Q: An arginine on one strand of the target, a CopG family transcriptional regulator from Alphaproteobacteria, meets two glutamates of an 85-residue minibinder.

The target is: MAKKPTTRTETVFYDVVYEDGSQRSNRRVAAALLEGLDGGEDAVKADIARQDREISEKSGMPPLAIKALKRSGKK

The starting binder is: SARNFLKAMGYDENSKAFKTFVNVIEEMHLMPGLQMNIFEAIMELGVSEKALEKAAARAVALKKKYPDDKQKFADELVRALEEVS

Structure prediction before any mutation:
Amino acid sequence: MAKKPTTRTETVFYDVVYEDGSQRSNRRVAAALLEGLDGGEDAVKADIARQDREISEKSGMPPLAIKALKRSGKK
Amino acid sequence: SARNFLKAMGYDENSKAFKTFVNVIEEMHLMPGLQMNIFEAIMELGVSEKALEKAAARAVALKKKYPDDKQKFADELVRALEEVS
């Protein structure tokens, strides 16, 4: 049985505002997503939406659109 | 709903922690986005009855502390869940 590999997974944090006005600070995303166009904003948004869709399926909640996305501030 | 989410994760709906957590979440009447934030944090914990017990206790305390501030309640609960993991 292989040990779980030790991966250097660097994360960055995003603040999210949903269409209902609610907010999530410090949403974790893999830093590798930032390598895309526009600093990776589309990739980050898609990954958060994918995670949220999973939650919607488990909870029976309707999907919720992301209204705004901003990198959490430190440096 | 919180009940459906925790059942889908595999938690025992008859446990005290399950009932307590669901009751607090329902009483808070959170906006859907806030519920999703909490559920995301729970999903990252993995299934652990001890973690749910801590989450339920924290949720009770946070409801008493921020009964009218839904955003603050949810933010602090997510933070507490992340610390448990």

How do they fit together?

A: That arginine is R24. The binder's third helix lies across it and a target helix bearing I55, with the first and fifth helices assisting. All structures and outcomes here, however plausible, are computed rather than measured. Mutations are always in the binder, and the partners they touch belong to the target.

Q: M9, in the first helix, rests against K58. Should we expect M9F to improve the binder?

A: No, expect a decline. The mutant has no reliable placement on the target, so contacts cannot explain why.

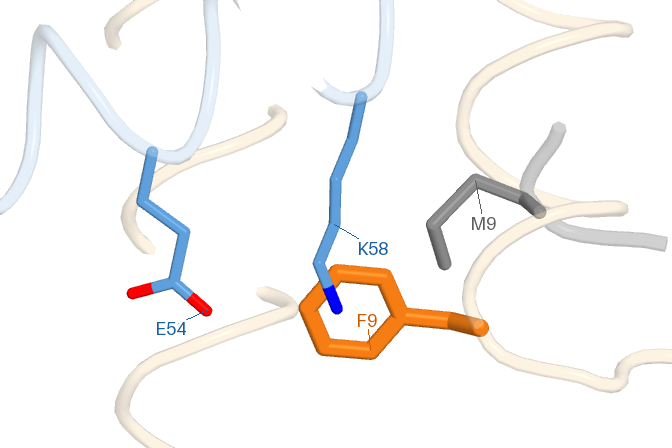
M9F is shown near target E54 and K58, with the old side chain gray, the new one orange and target residues blue. Each close-up shows one of several predicted models, with close polar atoms joined by dashes; only those that persist from model to model count as bonds in the text.

Q: N37, in the third helix, touches R24 and hydrogen-bonds to the Q23 backbone. Is N37V a gain-of-binding mutation?

A: Yes, a large gain is predicted, making this the best design so far. Valine keeps the R24 contact, while binder L34 gains a backbone hydrogen bond to S22 and binder M36 reaches Y18. This resettling may outweigh the lost bond.

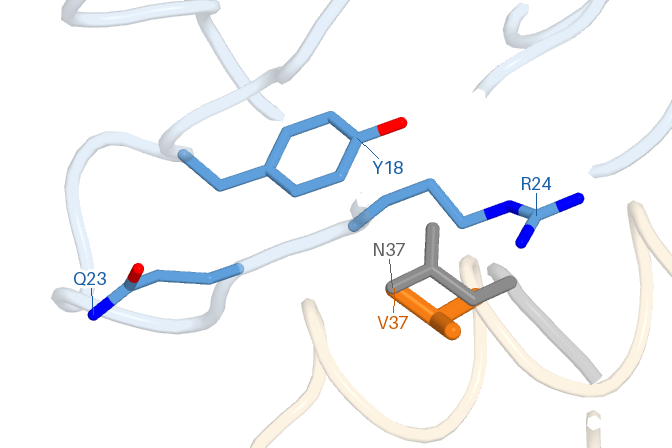
N37V is shown with target Y18, Q23 and R24.

Q: Neighboring M36 touches Y18, D52, I55 and M61. Would adding M36I disrupt binding?

A: Yes, predicted binding weakens. Isoleucine touches only L64, suggesting that the shorter, branched chain fits poorly in this setting.

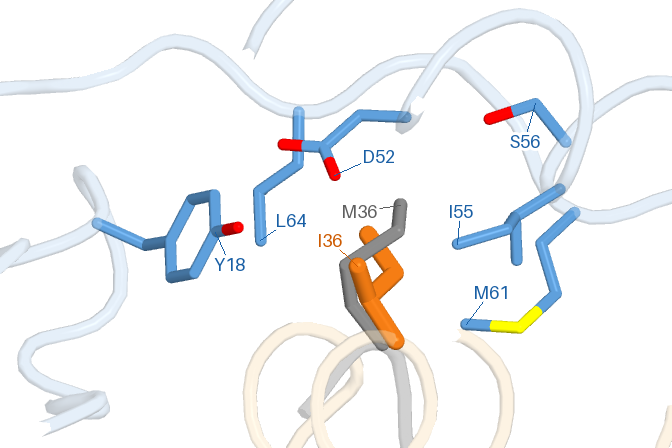
M36I appears among target Y18, D52, I55, M61 and L64.

Q: M36 has those same partners, V37 touches R24, and A41 has no steady partner. Does M36I/V37N/A41V tend to improve or spoil binding?

A: It is predicted to improve it, and becomes the best design so far. I36 meets Y18, I55 and L64, the restored N37 bonds to the Q23 backbone, and V41 grazes R24. Since M36I alone hurts, these third-helix positions probably depend on one another.

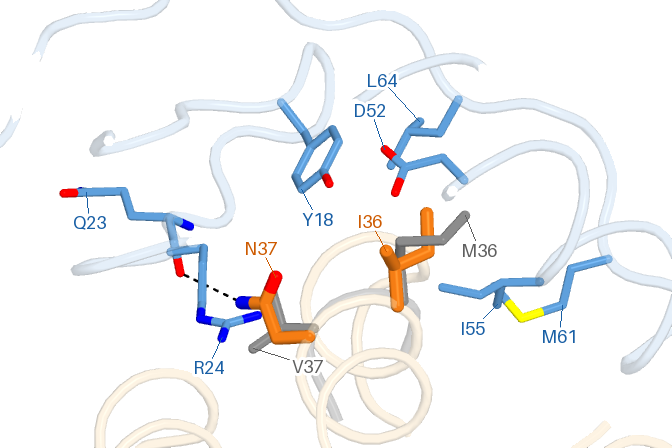
M36I/V37N appears with target Y18, Q23, R24, I55 and L64.

Q: A8 touches K58, L34 touches S22, and Q71, in the fifth helix, hydrogen-bonds to the Q23 backbone. Should we expect improvement from A8G/L34M/Q71R?

A: No, expect a steep decline. G8 only brushes K58, M34 has no steady partner, and R71 skims Q23 and S25. Binder G33 also loses its backbone bond to D20. Any of these losses could contribute.

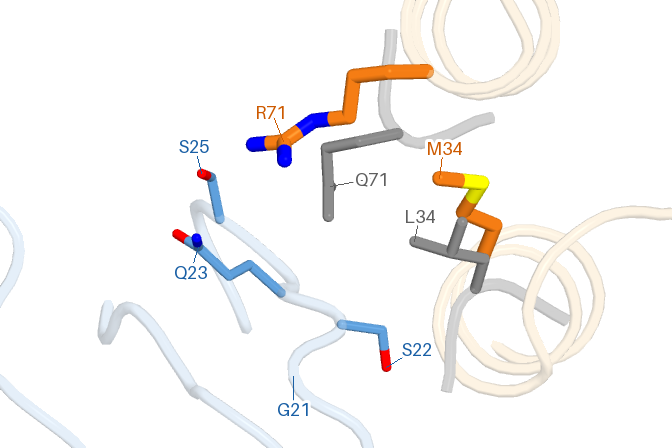
L34M/Q71R is shown beside target S22, Q23 and S25.

Q: V78, also in the fifth helix, just reaches R24. Should V78F count as a gain of binding?

A: Yes, it gains in the prediction and joins M36I/A41V in the best design so far. The ring lies against R24, plausibly giving the flat end of the arginine a broader surface. Binder I36 also trades Y18 for D52 and M61, and binder N37 releases the Q23 backbone.

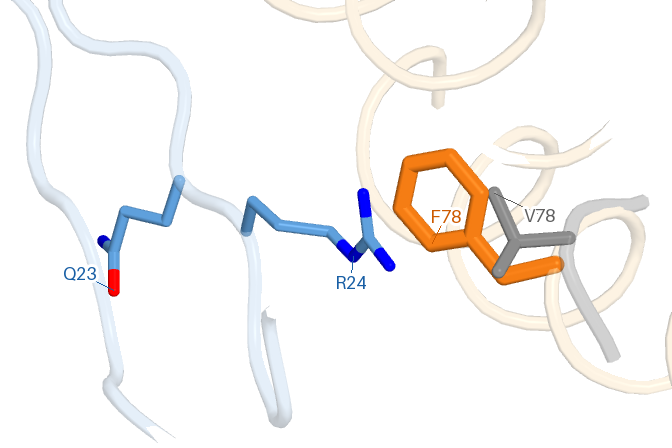
V78F is shown beside target Q23 and R24.

Q: N37 now hydrogen-bonds to Y18, R24 and R27. Would N37Y disrupt binding?

A: Yes, severe disruption is predicted. Tyrosine touches Q23 and R24 without those bonds, and binder I36 loses I55 and M61. The ring may be too bulky here.

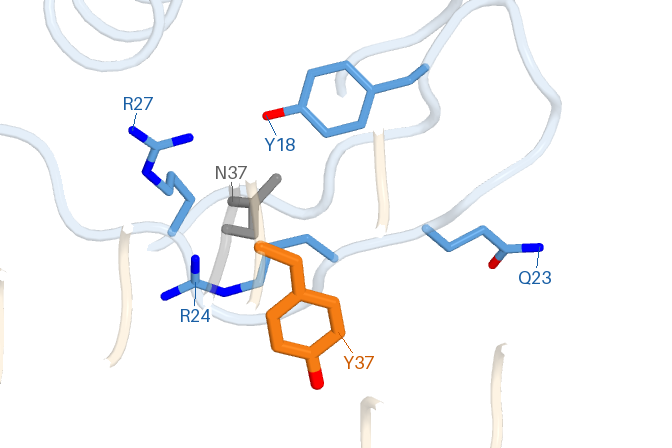
N37Y appears with target Y18, Q23, R24 and R27.

Q: E40, in the third helix, forms salt bridges with R24 and R27, while V41 grazes R24 and F78 lies against it. Does E40K/V41I/F78H improve or spoil binding?

A: It is expected to spoil it badly, and no dependable bound arrangement emerges. Lysine facing two arginines suggests charge repulsion, though the three mutations cannot be separated.

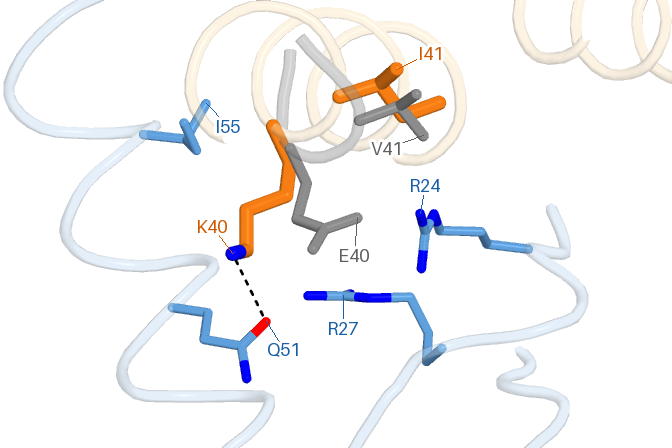
E40K/V41I appears with target R24, R27, Q51 and I55.

Q: Q71 still bonds to the Q23 backbone. If we introduce Q71E, should the binder improve?

A: No, expect a sharp decline. E71 makes no lasting contact. Glutamate lacks glutamine's amide hydrogens, so it probably cannot supply the bond that the target backbone accepts.

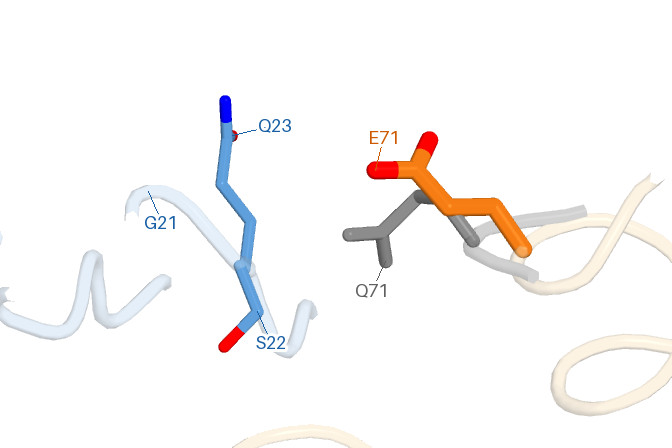
Q71E is shown near target G21, S22 and Q23.

Q: I36 sits among D52, I55, M61 and L64. Is the reversion I36M a gain-of-binding mutation?

A: No, it loses predicted binding. Methionine keeps D52 and I55 and reaches Y18, but gives up M61 and L64. With its present neighbors, isoleucine seems the better fit.

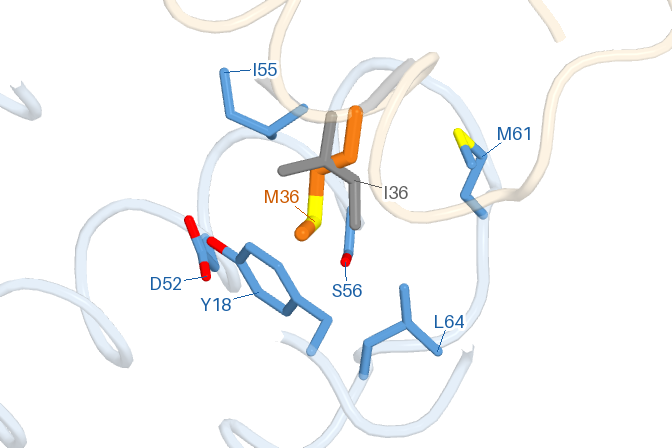
I36M appears among target Y18, D52, I55, M61 and L64.

Q: N4 touches S59, E40 pairs with R24 and R27, and E82, in the fifth helix, now pairs with R28. Would N4S/E40Y/E82L disrupt binding?

A: Yes, modelled binding falls greatly. S4 keeps S59, and Y40 touches R27 and Q51 and bonds to the R28 backbone, but L82 has no stable partner. Losing the salt bridges is a likely cause.

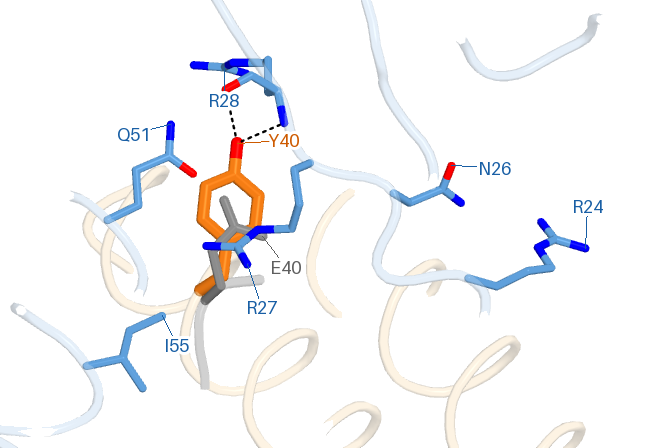
E40Y is shown with target R24, R27, R28 and Q51.

Q: Given N37's bonds to Y18, R24 and R27, does N37T tend to help or harm binding?

A: It is predicted to harm it greatly. Threonine still touches Y18 and R24 but makes none of those bonds, which this version of the binder appears to rely on.

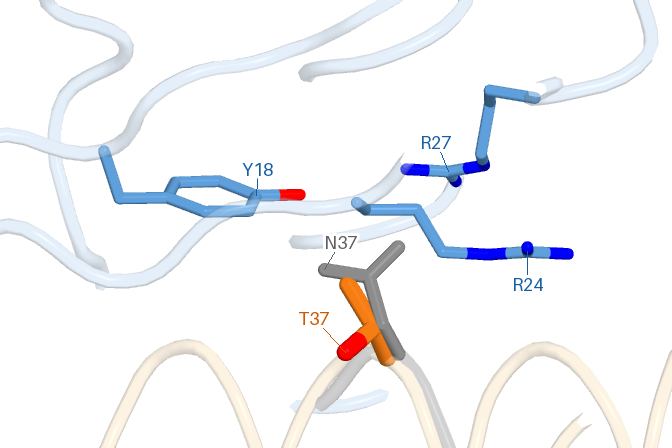
N37T appears with target Y18, R24 and R27.

Q: Q71 both touches Q23 and bonds to its backbone. Should we expect improvement from Q71Y?

A: No, expect a large decline. Tyrosine settles against S22 instead, and binder N37 loses its bond to Y18. Ring contact seems a poor substitute for the backbone bond.

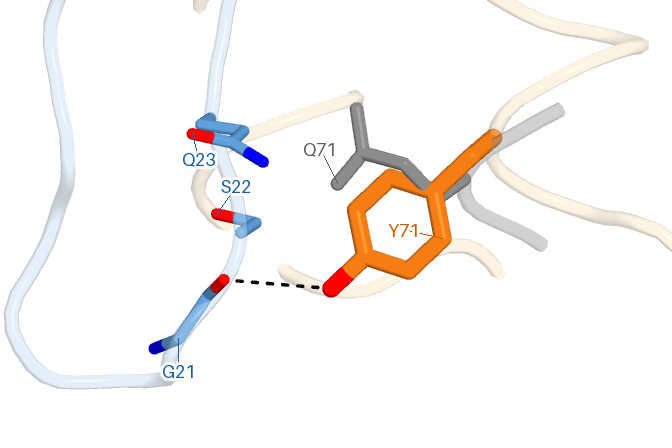
Q71Y is shown near target G21, S22 and Q23.

Q: Two of N37's partners, R24 and R27, are positively charged. Does N37D gain binding?

A: No, a heavy loss is predicted. Aspartate forms a salt bridge with R24 but drops the bonds to Y18 and R27. An amide, which both donates and accepts hydrogen bonds, may suit this cluster better.

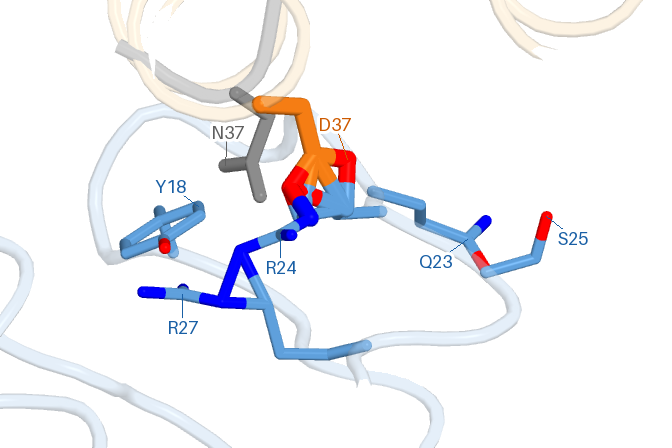
N37D appears with target Y18, R24 and R27.

Q: E82 has its salt bridge with R28. Would E82D disrupt binding?

A: No, predicted binding looks undisturbed, though the mutation is not kept. The shorter aspartate loses R28, but binder E44 takes up a salt bridge with it, perhaps compensating.

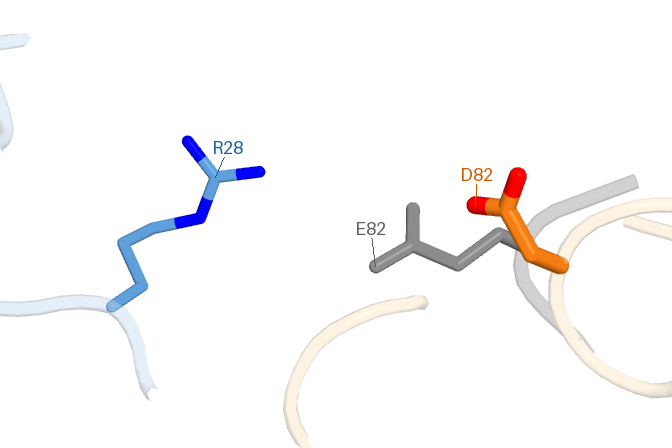
E82D is shown with target R28.

Q: I36 touches D52, I55, M61 and L64, while E40 and E82 pair with the arginines. Does I36V/E40M/E82K improve or spoil binding?

A: It is expected to spoil it severely. V36 loses L64, M40 touches R27, Q51 and I55 without salt bridges, and K82 finds no steady partner. The lost negative charges probably matter, although the smaller valine may too.

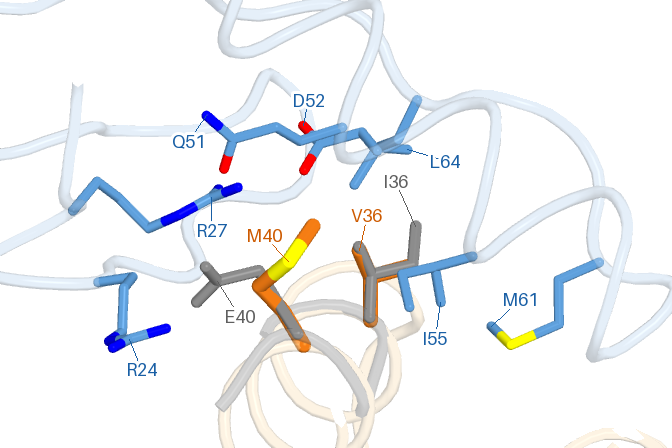
I36V/E40M appears with target R24, R27, I55, M61 and L64.

Q: V41 only grazes R24. Should V41L improve the binder?

A: No, expect no meaningful change, so valine stays. Leucine merely brushes R24 and R28, suggesting a position at the rim of the interface.

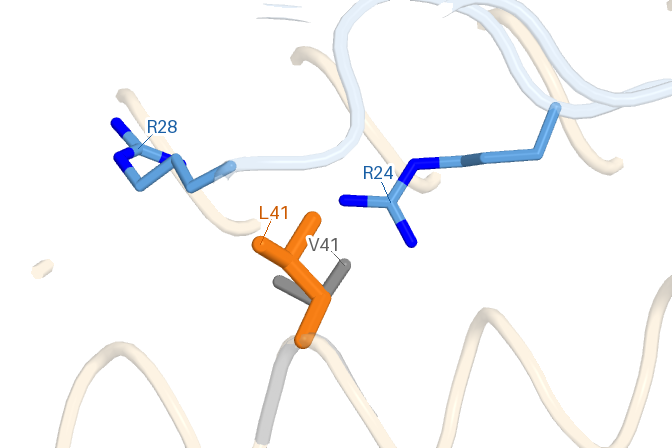
V41L is shown near target R24 and R28.

Q: G33, early in the third helix, bonds to D20 through its backbone. Is G33R a gain-of-binding mutation?

A: No, a large loss is predicted, with no trustworthy placement on the target. Such a close backbone approach may leave no room for a long side chain.

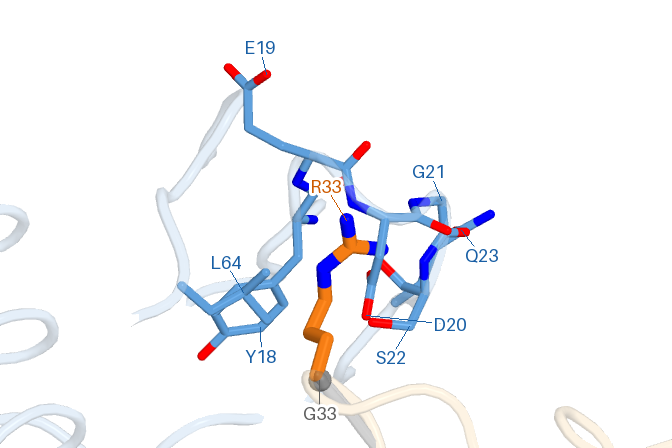
G33R is laid onto the earlier design's pose, near target Y18, D20, S22 and L64.

Q: Which design comes out best overall?

A: The one carrying M36I/A41V/V78F, predicted to bind far better than the start.

Its sequence is: SARNFLKAMGYDENSKAFKTFVNVIEEMHLMPGLQINIFEVIMELGVSEKALEKAAARAVALKKKYPDDKQKFADELFRALEEVS

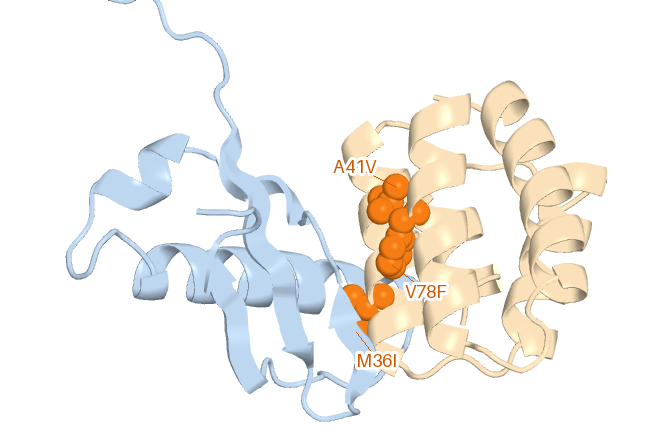
The final complex has the target pale blue and the binder pale orange, with side chains that differ from the start as orange spheres.

Q: What does this target want from a binder?

A: The predictions favor surrounding target R24 and R27 with complementary chemistry: an acid at binder position 40, asparagine at 37 and, against R24, an aromatic ring at 78. They also favor glutamine at 71 for the Q23 backbone and glycine at 33 beside D20. Binder F5, I36, F39 and M43 supply hydrophobic cover around target I55, although the preferences at 36 and 37 depend on their neighbors.

Binder positions 41 and 82 tolerate conservative changes. The predictions disfavor phenylalanine at 9, arginine at 33, replacing the amides at 37 or 71 in the final setting, and combinations that remove negative charge facing the target's arginines.